Q: How can a small helical binder grip a site that mixes greasy side chains, tyrosines, exposed backbone and charges of both signs? The target is a DUF1653 domain-containing protein from Gammaproteobacteria, and the binder has 79 residues.

Target sequence: MSNSPERDNSLERDNSPERTNSPEPDIARGYYQHYKGAYYQVIDLARHSETEEWLVIYRPLYGDSGLWARPATMFAENVTIAGEELARFAFIGSQPPA

Starting binder: SSEEEEDERVRREMREYMREVARDIKRDAERARRRGRSLGLSPAEFVREGARWAAENLPAVRGKPWFEELVREAEREVQ

The two are predicted to dock like this:
Amino acid sequence: MSNSPERDNSLERDNSPERTNSPEPDIARGYYQHYKGAYYQVIDLARHSETEEWLVIYRPLYGDSGLWARPATMFAENVTIAGEELARFAFIGSQPPA
Amino acid sequence: SSEEEEDERVRREMREYMREVARDIKRDAERARRRGRSLGLSPAEFVREGARWAAENLPAVRGKPWFEELVREAEREVQ
Repeated sequence: MSNSPERDNSLERDNSPERTNSPEPDIARGYYQHYKGAYYQVIDLARHSETEEWLVIYRPLYGDSGLWARPATMFAENVTIAGEELARFAFIGSQPPA
Repeated sequence: SSEEEEDERVRREMREYMREVARDIKRDAERARRRGRSLGLSPAEFVREGARWAAENLPAVRGKPWFEELVREAEREVQ
């Protein structure tokens, strides 16, 4: 029997809001460039129905591969390349790249 | 010198970076092909997009002849 995301009806003492009611991540919808150069569009954010973690819903601007989902924490992480700490996906704006 | 050692470390790291770029492009091109689609740009053009990003964001690779060679190797790999 799975409890609802609301903590108030749980028999468990561990009702941390961050695990089930975490606020929407601060990840803008729009266009991004991945650190390997390819462009992507973040369409929206969603919660995973089983784990309740936030997912970024995005599509590559190359090919026609449809929508992909990635945990928001992994989408927003940094990478270190050649001594530089950079965004894995760098926001470039609400307009498609030229 | 330590500057030369750092340059060699960066070169090794960027070789792996460019190999990953090429591997990803080949995989995505093959996936698109199986679906009767294309990537929209040639594989070589995608390699150049990655190289341009690297030059814009990674000072350590700017103007380095070895980086230009890595880019050309990746272009050949994806042909």

A: It has to cover the nonpolar surface while giving partners to the polar groups it shields from water. At the start, the binder's first helix runs past target Y35, K36 and I81, the following loop meets target G63 and D64, and the second helix lies against target Y62 and several strand residues. All structures and outcomes here come from computer prediction, not from measurement. Each variant is compared with the template, meaning the best design so far.

Q: What does the replacement L58F do?

A: The modelled interaction gets weaker. Binder L58 sits in a loop against target I81, A82 and E84. Phenylalanine keeps these neighbours and reaches L86, and hydrogen bonds appear elsewhere, but binder W53 loses target L86 and binder E13 loses target I81. The ring may be too bulky to fit comfortably.

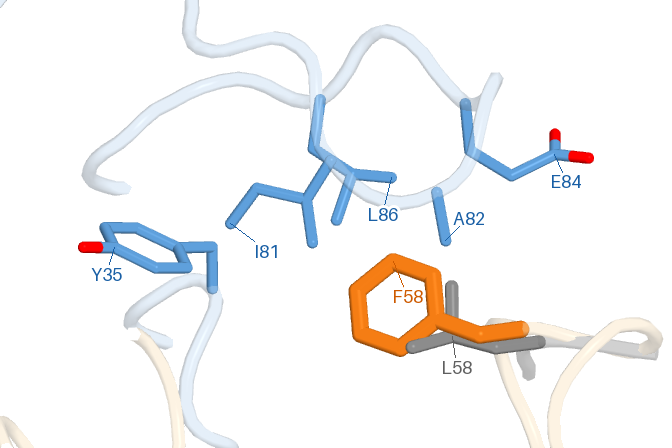
L58F near target Y35, I81, A82, E84 and L86, with the old side chain gray, the new one orange and target residues blue. Only one of the repeated predictions is pictured each time, with dashes for its possible hydrogen bonds; the discussion ignores those that don't recur across predictions.

Q: What about Y17E with S38Y?

A: This variant is predicted to bind far worse, with no reliable placement on the target. In the first helix, Y17 hydrogen-bonds to the backbone of target Y35 and rests against Y35, K36 and I81, whereas loop residue S38 only grazes target G63. Losing the aromatic ring is a plausible cause, though the pair is not separated.

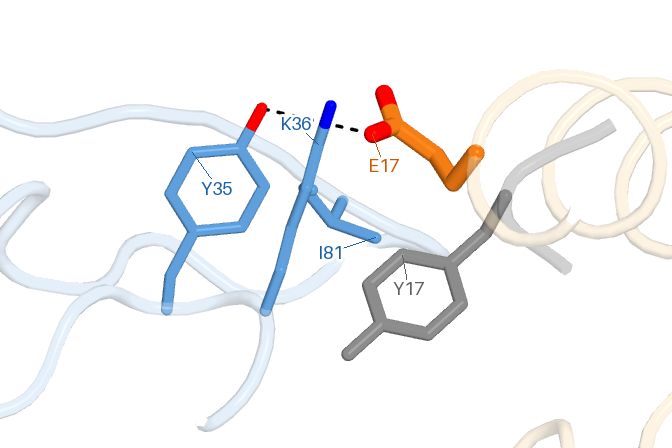
Y17E beside target Y35, K36 and I81.

Q: And V21R, L39H and W53E together?

A: They are predicted to be very harmful, and no convincing complex forms. Binder V21 lies against target K36, L39 shares a backbone hydrogen bond with target G63, and W53 spans target Q33, Y35, G37, I81 and L86. Glutamate would put charge where a broad ring sat, and arginine might repel the lysine, but no single replacement can be blamed.

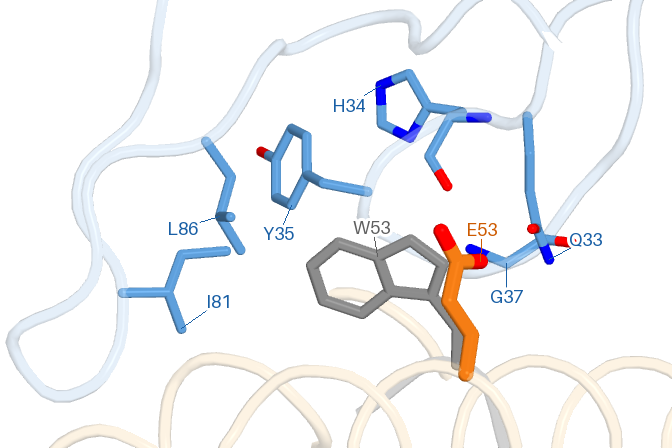
W53E on the earlier pose, with target Q33, H34, Y35, G37, I81 and L86.

Q: How do E8R, E16R and R33A fare?

A: They are predicted to be harmless, with no clear gain. These first-helix positions have no lasting contact with the target before or after, which probably explains why even reversed charges are tolerated.

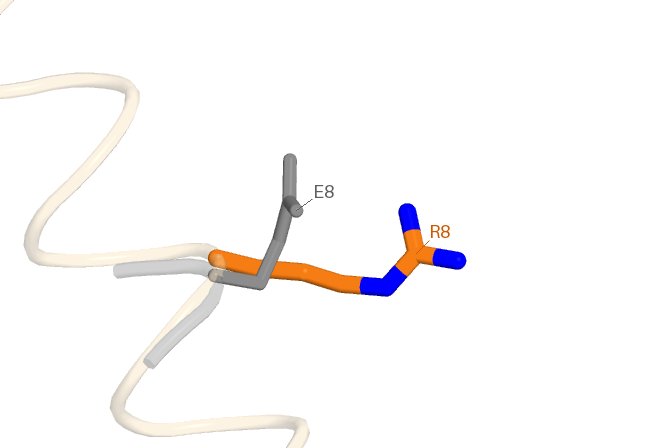
E8R, with no target residue close enough to draw.

Q: What happens with R9L, R31S and R35N?

A: The variant is predicted to bind worse. In the first helix, R31 leans on target W68, R9 brushes G83, and R35 brushes D64 and S65. None of the new residues keeps a steady contact. Shorter reach or less positive charge near the acidic D64 could be responsible.

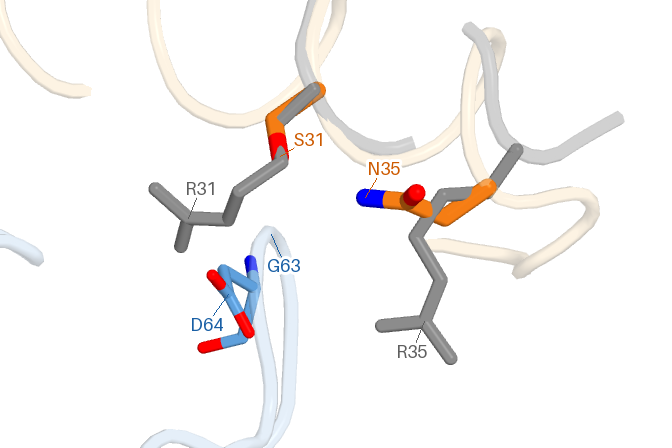
R31S and R35N near target G63 and D64, with the old binder overlaid on the new pose.

Q: What does D24G do by itself?

A: The modelled interaction gets much weaker, and the binder has no dependable pose. Binder D24 forms a salt bridge with target K36. Glycine removes that charge pairing and may also loosen the first helix.

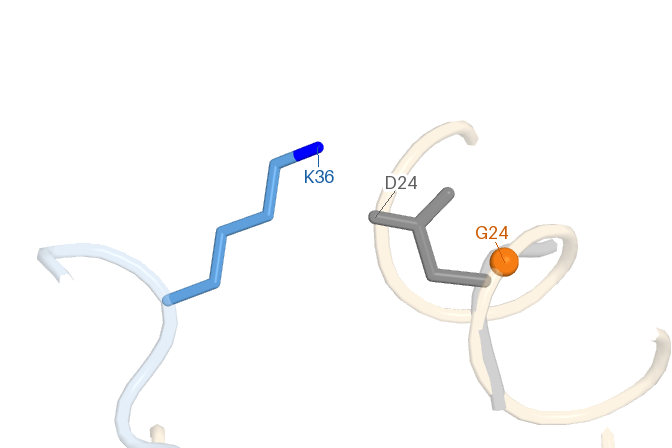
D24G on the earlier pose, beside target K36.

Q: How about R9Y and V21K?

A: A large loss of binding is predicted, with no trustworthy pose. R9 only skims target G83, but V21 sits against target K36. As with the earlier arginine, a positive charge there may repel that lysine, although neither replacement at 21 comes alone.

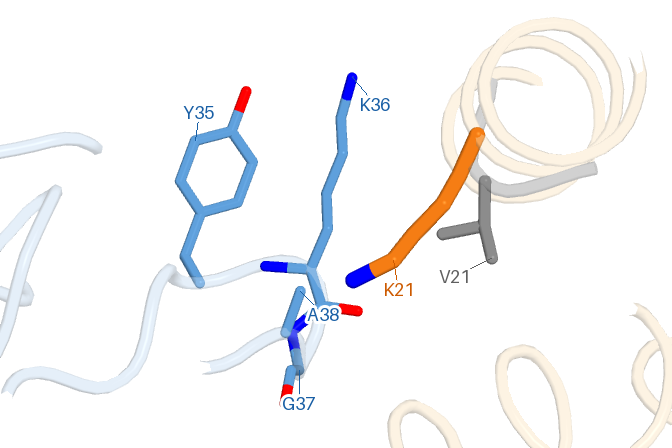
V21K on the earlier pose, near target Y35, K36, G37 and A38.

Q: And D24L, F46M and P59F?

A: The set is predicted to be very harmful, leaving the binder's position uncertain. Leucine cannot form D24's salt bridge with target K36. The variant also removes the F46 ring from target Y62 and the loop proline from target E84, so several losses may add up.

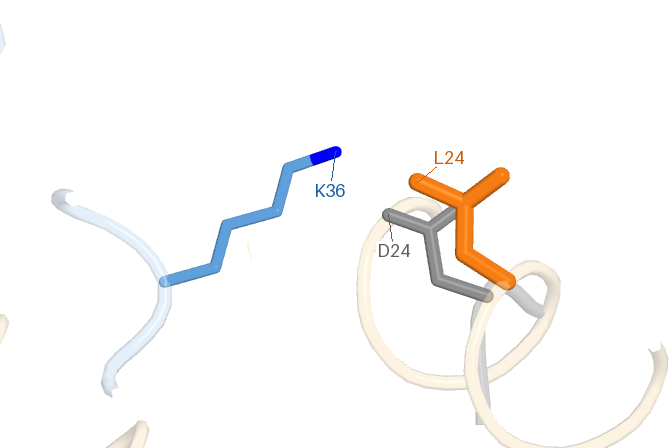
D24L on the earlier pose, facing target K36.

Q: What comes of L58Y?

A: It is predicted to bind worse. Tyrosine keeps leucine's contacts with target I81, A82 and E84, reaches L86, and hydrogen-bonds to the backbone of Y35. Binder R31 and R35 also gain polar contacts with target S65 and D64. These additions do not explain the decline, but both aromatic results suggest that leucine's size and shape suit this spot better.

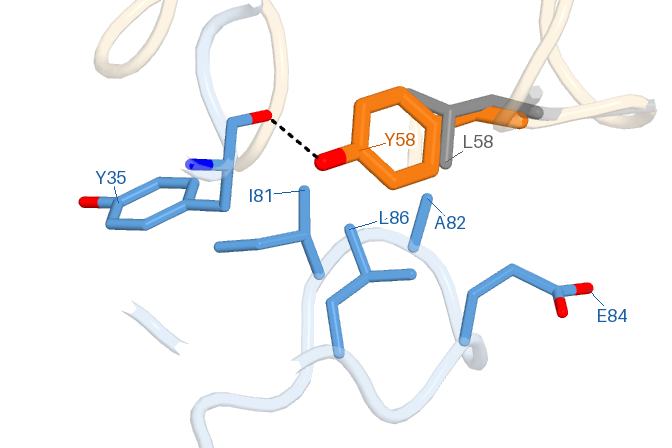
L58Y with target Y35, I81, A82, E84 and L86, the old binder overlaid on the new pose.

Q: What about D24A with F46W?

A: The modelled interaction becomes far weaker. Alanine gives up the salt bridge to target K36. Tryptophan keeps target Y62 and adds Y39, but binder W53 loses target Q33 and G37, despite new contacts elsewhere. Either the missing charge or crowding by the larger ring could contribute.

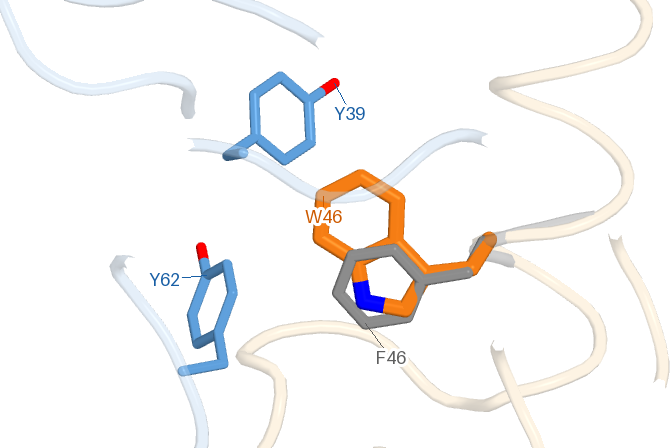
F46W with target Y39 and Y62, the old binder overlaid on the new pose.

Q: How do I25V, K26L and E77M fare?

A: They are predicted to be helpful, and this variant becomes the template. Positions 25 and 26 in the first helix and 77 in the third make no steady target contact in either form, so contacts cannot account for the gain. Better packing within the binder is one possibility.

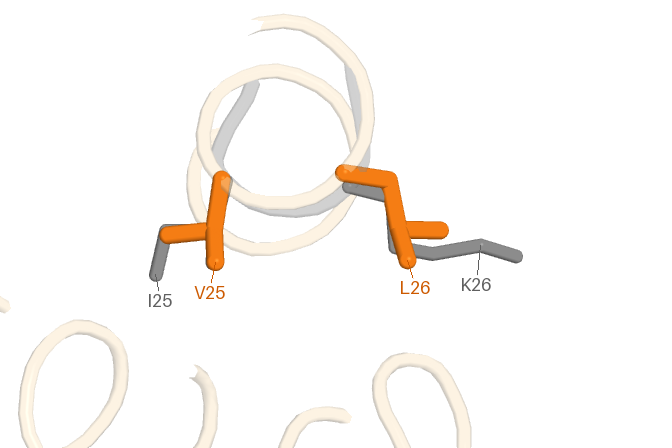
I25V and K26L, with no target residue near enough to show.

Q: What do D24E, S38Y and L39K do?

A: The variant is predicted to bind much worse. Glutamate keeps the charge yet loses the salt bridge to target K36, suggesting that length matters too. Binder Y38 settles against target G63, and K39 retains the backbone hydrogen bond there but drops leucine's contact with Y62. Binder L41 picks up Y62, while binder D28 loses it and binder R37 loses target D64. The damage cannot be assigned to one replacement.

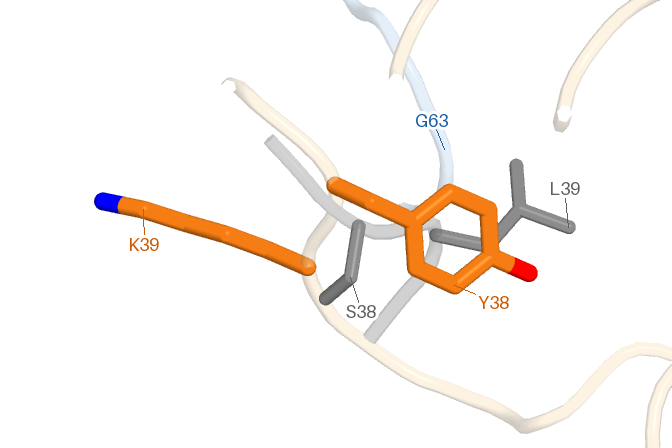
L39K and S38Y beside target G63, with the old binder overlaid on the new pose.

Q: And E49L?

A: The modelled interaction gets stronger, so L49 joins the template. In the second helix, glutamate only brushes target K36, G37 and Y39, whereas leucine rests on G37. Glycine leaves its backbone accessible, and a nonpolar side chain can probably cover it without the cost of stripping water from a charge.

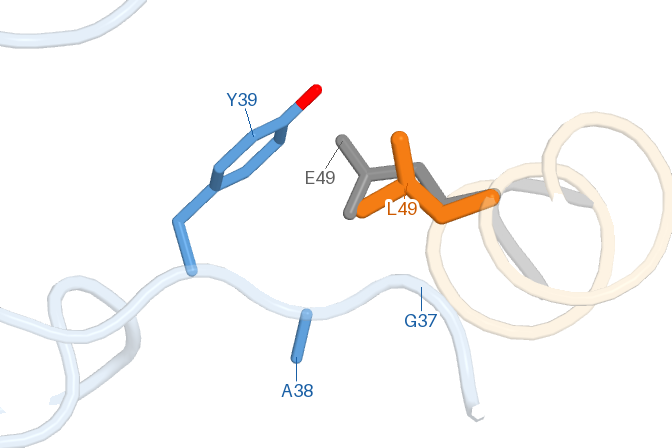
E49L next to target G37, A38 and Y39.

Q: What about P43K with A44I?

A: This pair is predicted to bind better and is carried forward. Neither second-helix position holds a target contact before or after, but nearby binder L41 now lies against target Y62. A shift in the preceding loop might be behind the gain.

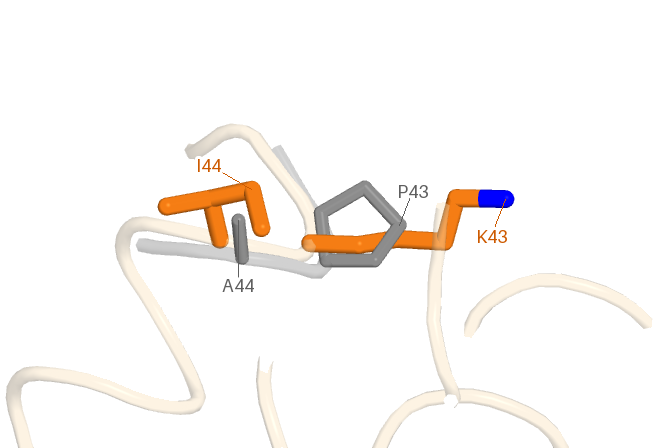
P43K and A44I, with no target residue within drawing range.

Q: What does L49V do?

A: It is predicted to be harmful, so leucine stays. In the current template, L49 touches both target G37 and Y39, while valine keeps only G37. The shorter side chain apparently cannot reach the tyrosine.

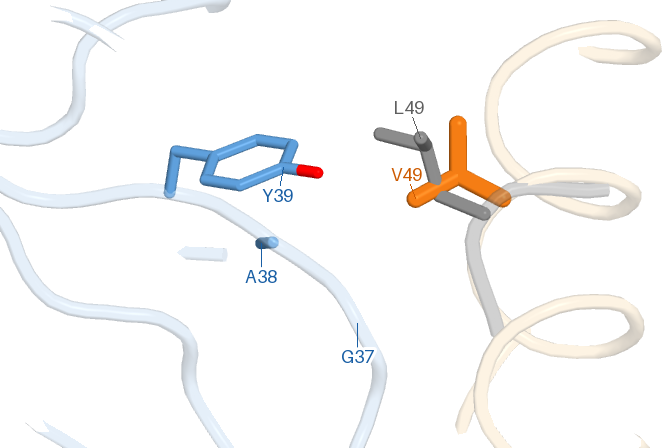
L49V with target G37, A38 and Y39.

Q: And M14V?

A: The modelled interaction is about unchanged, and the template keeps methionine. In the first helix, M14 grazes target I81 and A82, and valine grazes only A82. Other contacts trade places, with binder E13 moving from target I81 to A82, for example. This looks like a tolerant edge position.

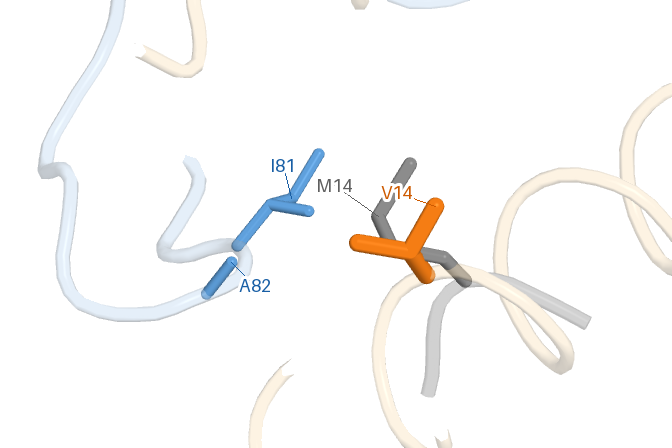
M14V near target I81 and A82.

Q: Which design is best overall?

A: It is the one carrying I25V, K26L, P43K, A44I, E49L and E77M. It is predicted to bind far better than the start, with a confidently modelled interface.

Final binder: SSEEEEDERVRREMREYMREVARDVLRDAERARRRGRSLGLSKIEFVRLGARWAAENLPAVRGKPWFEELVREAERMVQ

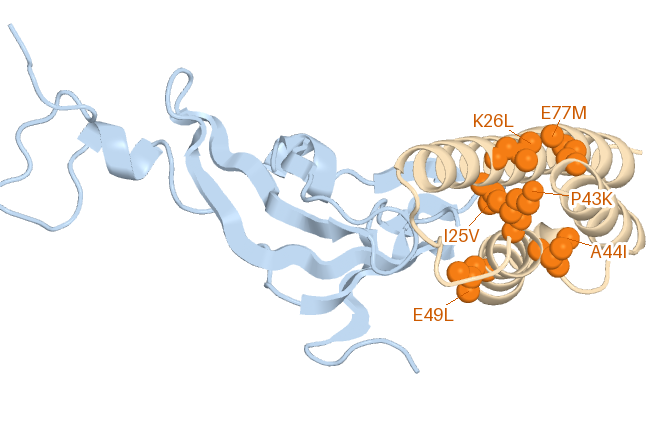
The final complex, with the target pale blue, the binder pale orange and side chains that differ from the start as orange spheres.

Q: What does this target want from a binder?

A: The predictions favor surrounding target K36 with acidic E20 and D24 and nonpolar V21 and Y17, whose hydroxyl can also bond to the backbone of target Y35. They favor leucine at binder 49 over target G37 and Y39, and leucine at 58 against target I81, A82 and E84. Between these, binder W53 supplies a broad aromatic face.

The best model also covers target Y62 with binder L41 and F46, pairs binder R35 with target D64, and has hydrogen bonds from binder E13 and L39 to the backbone of target A82 and G63. Support for these, and for Y17, V21 and W53, comes from the structures or from combined replacements, so it is less direct.

The predictions argue against losing aspartate at 24, putting an aromatic ring at 58 or shortening 49 to valine, and more tentatively against positive charge at 21 or glutamate at 17 or 53. They also favor exploring positions away from the interface, and judging the whole fit, since added contacts can accompany weaker predicted binding.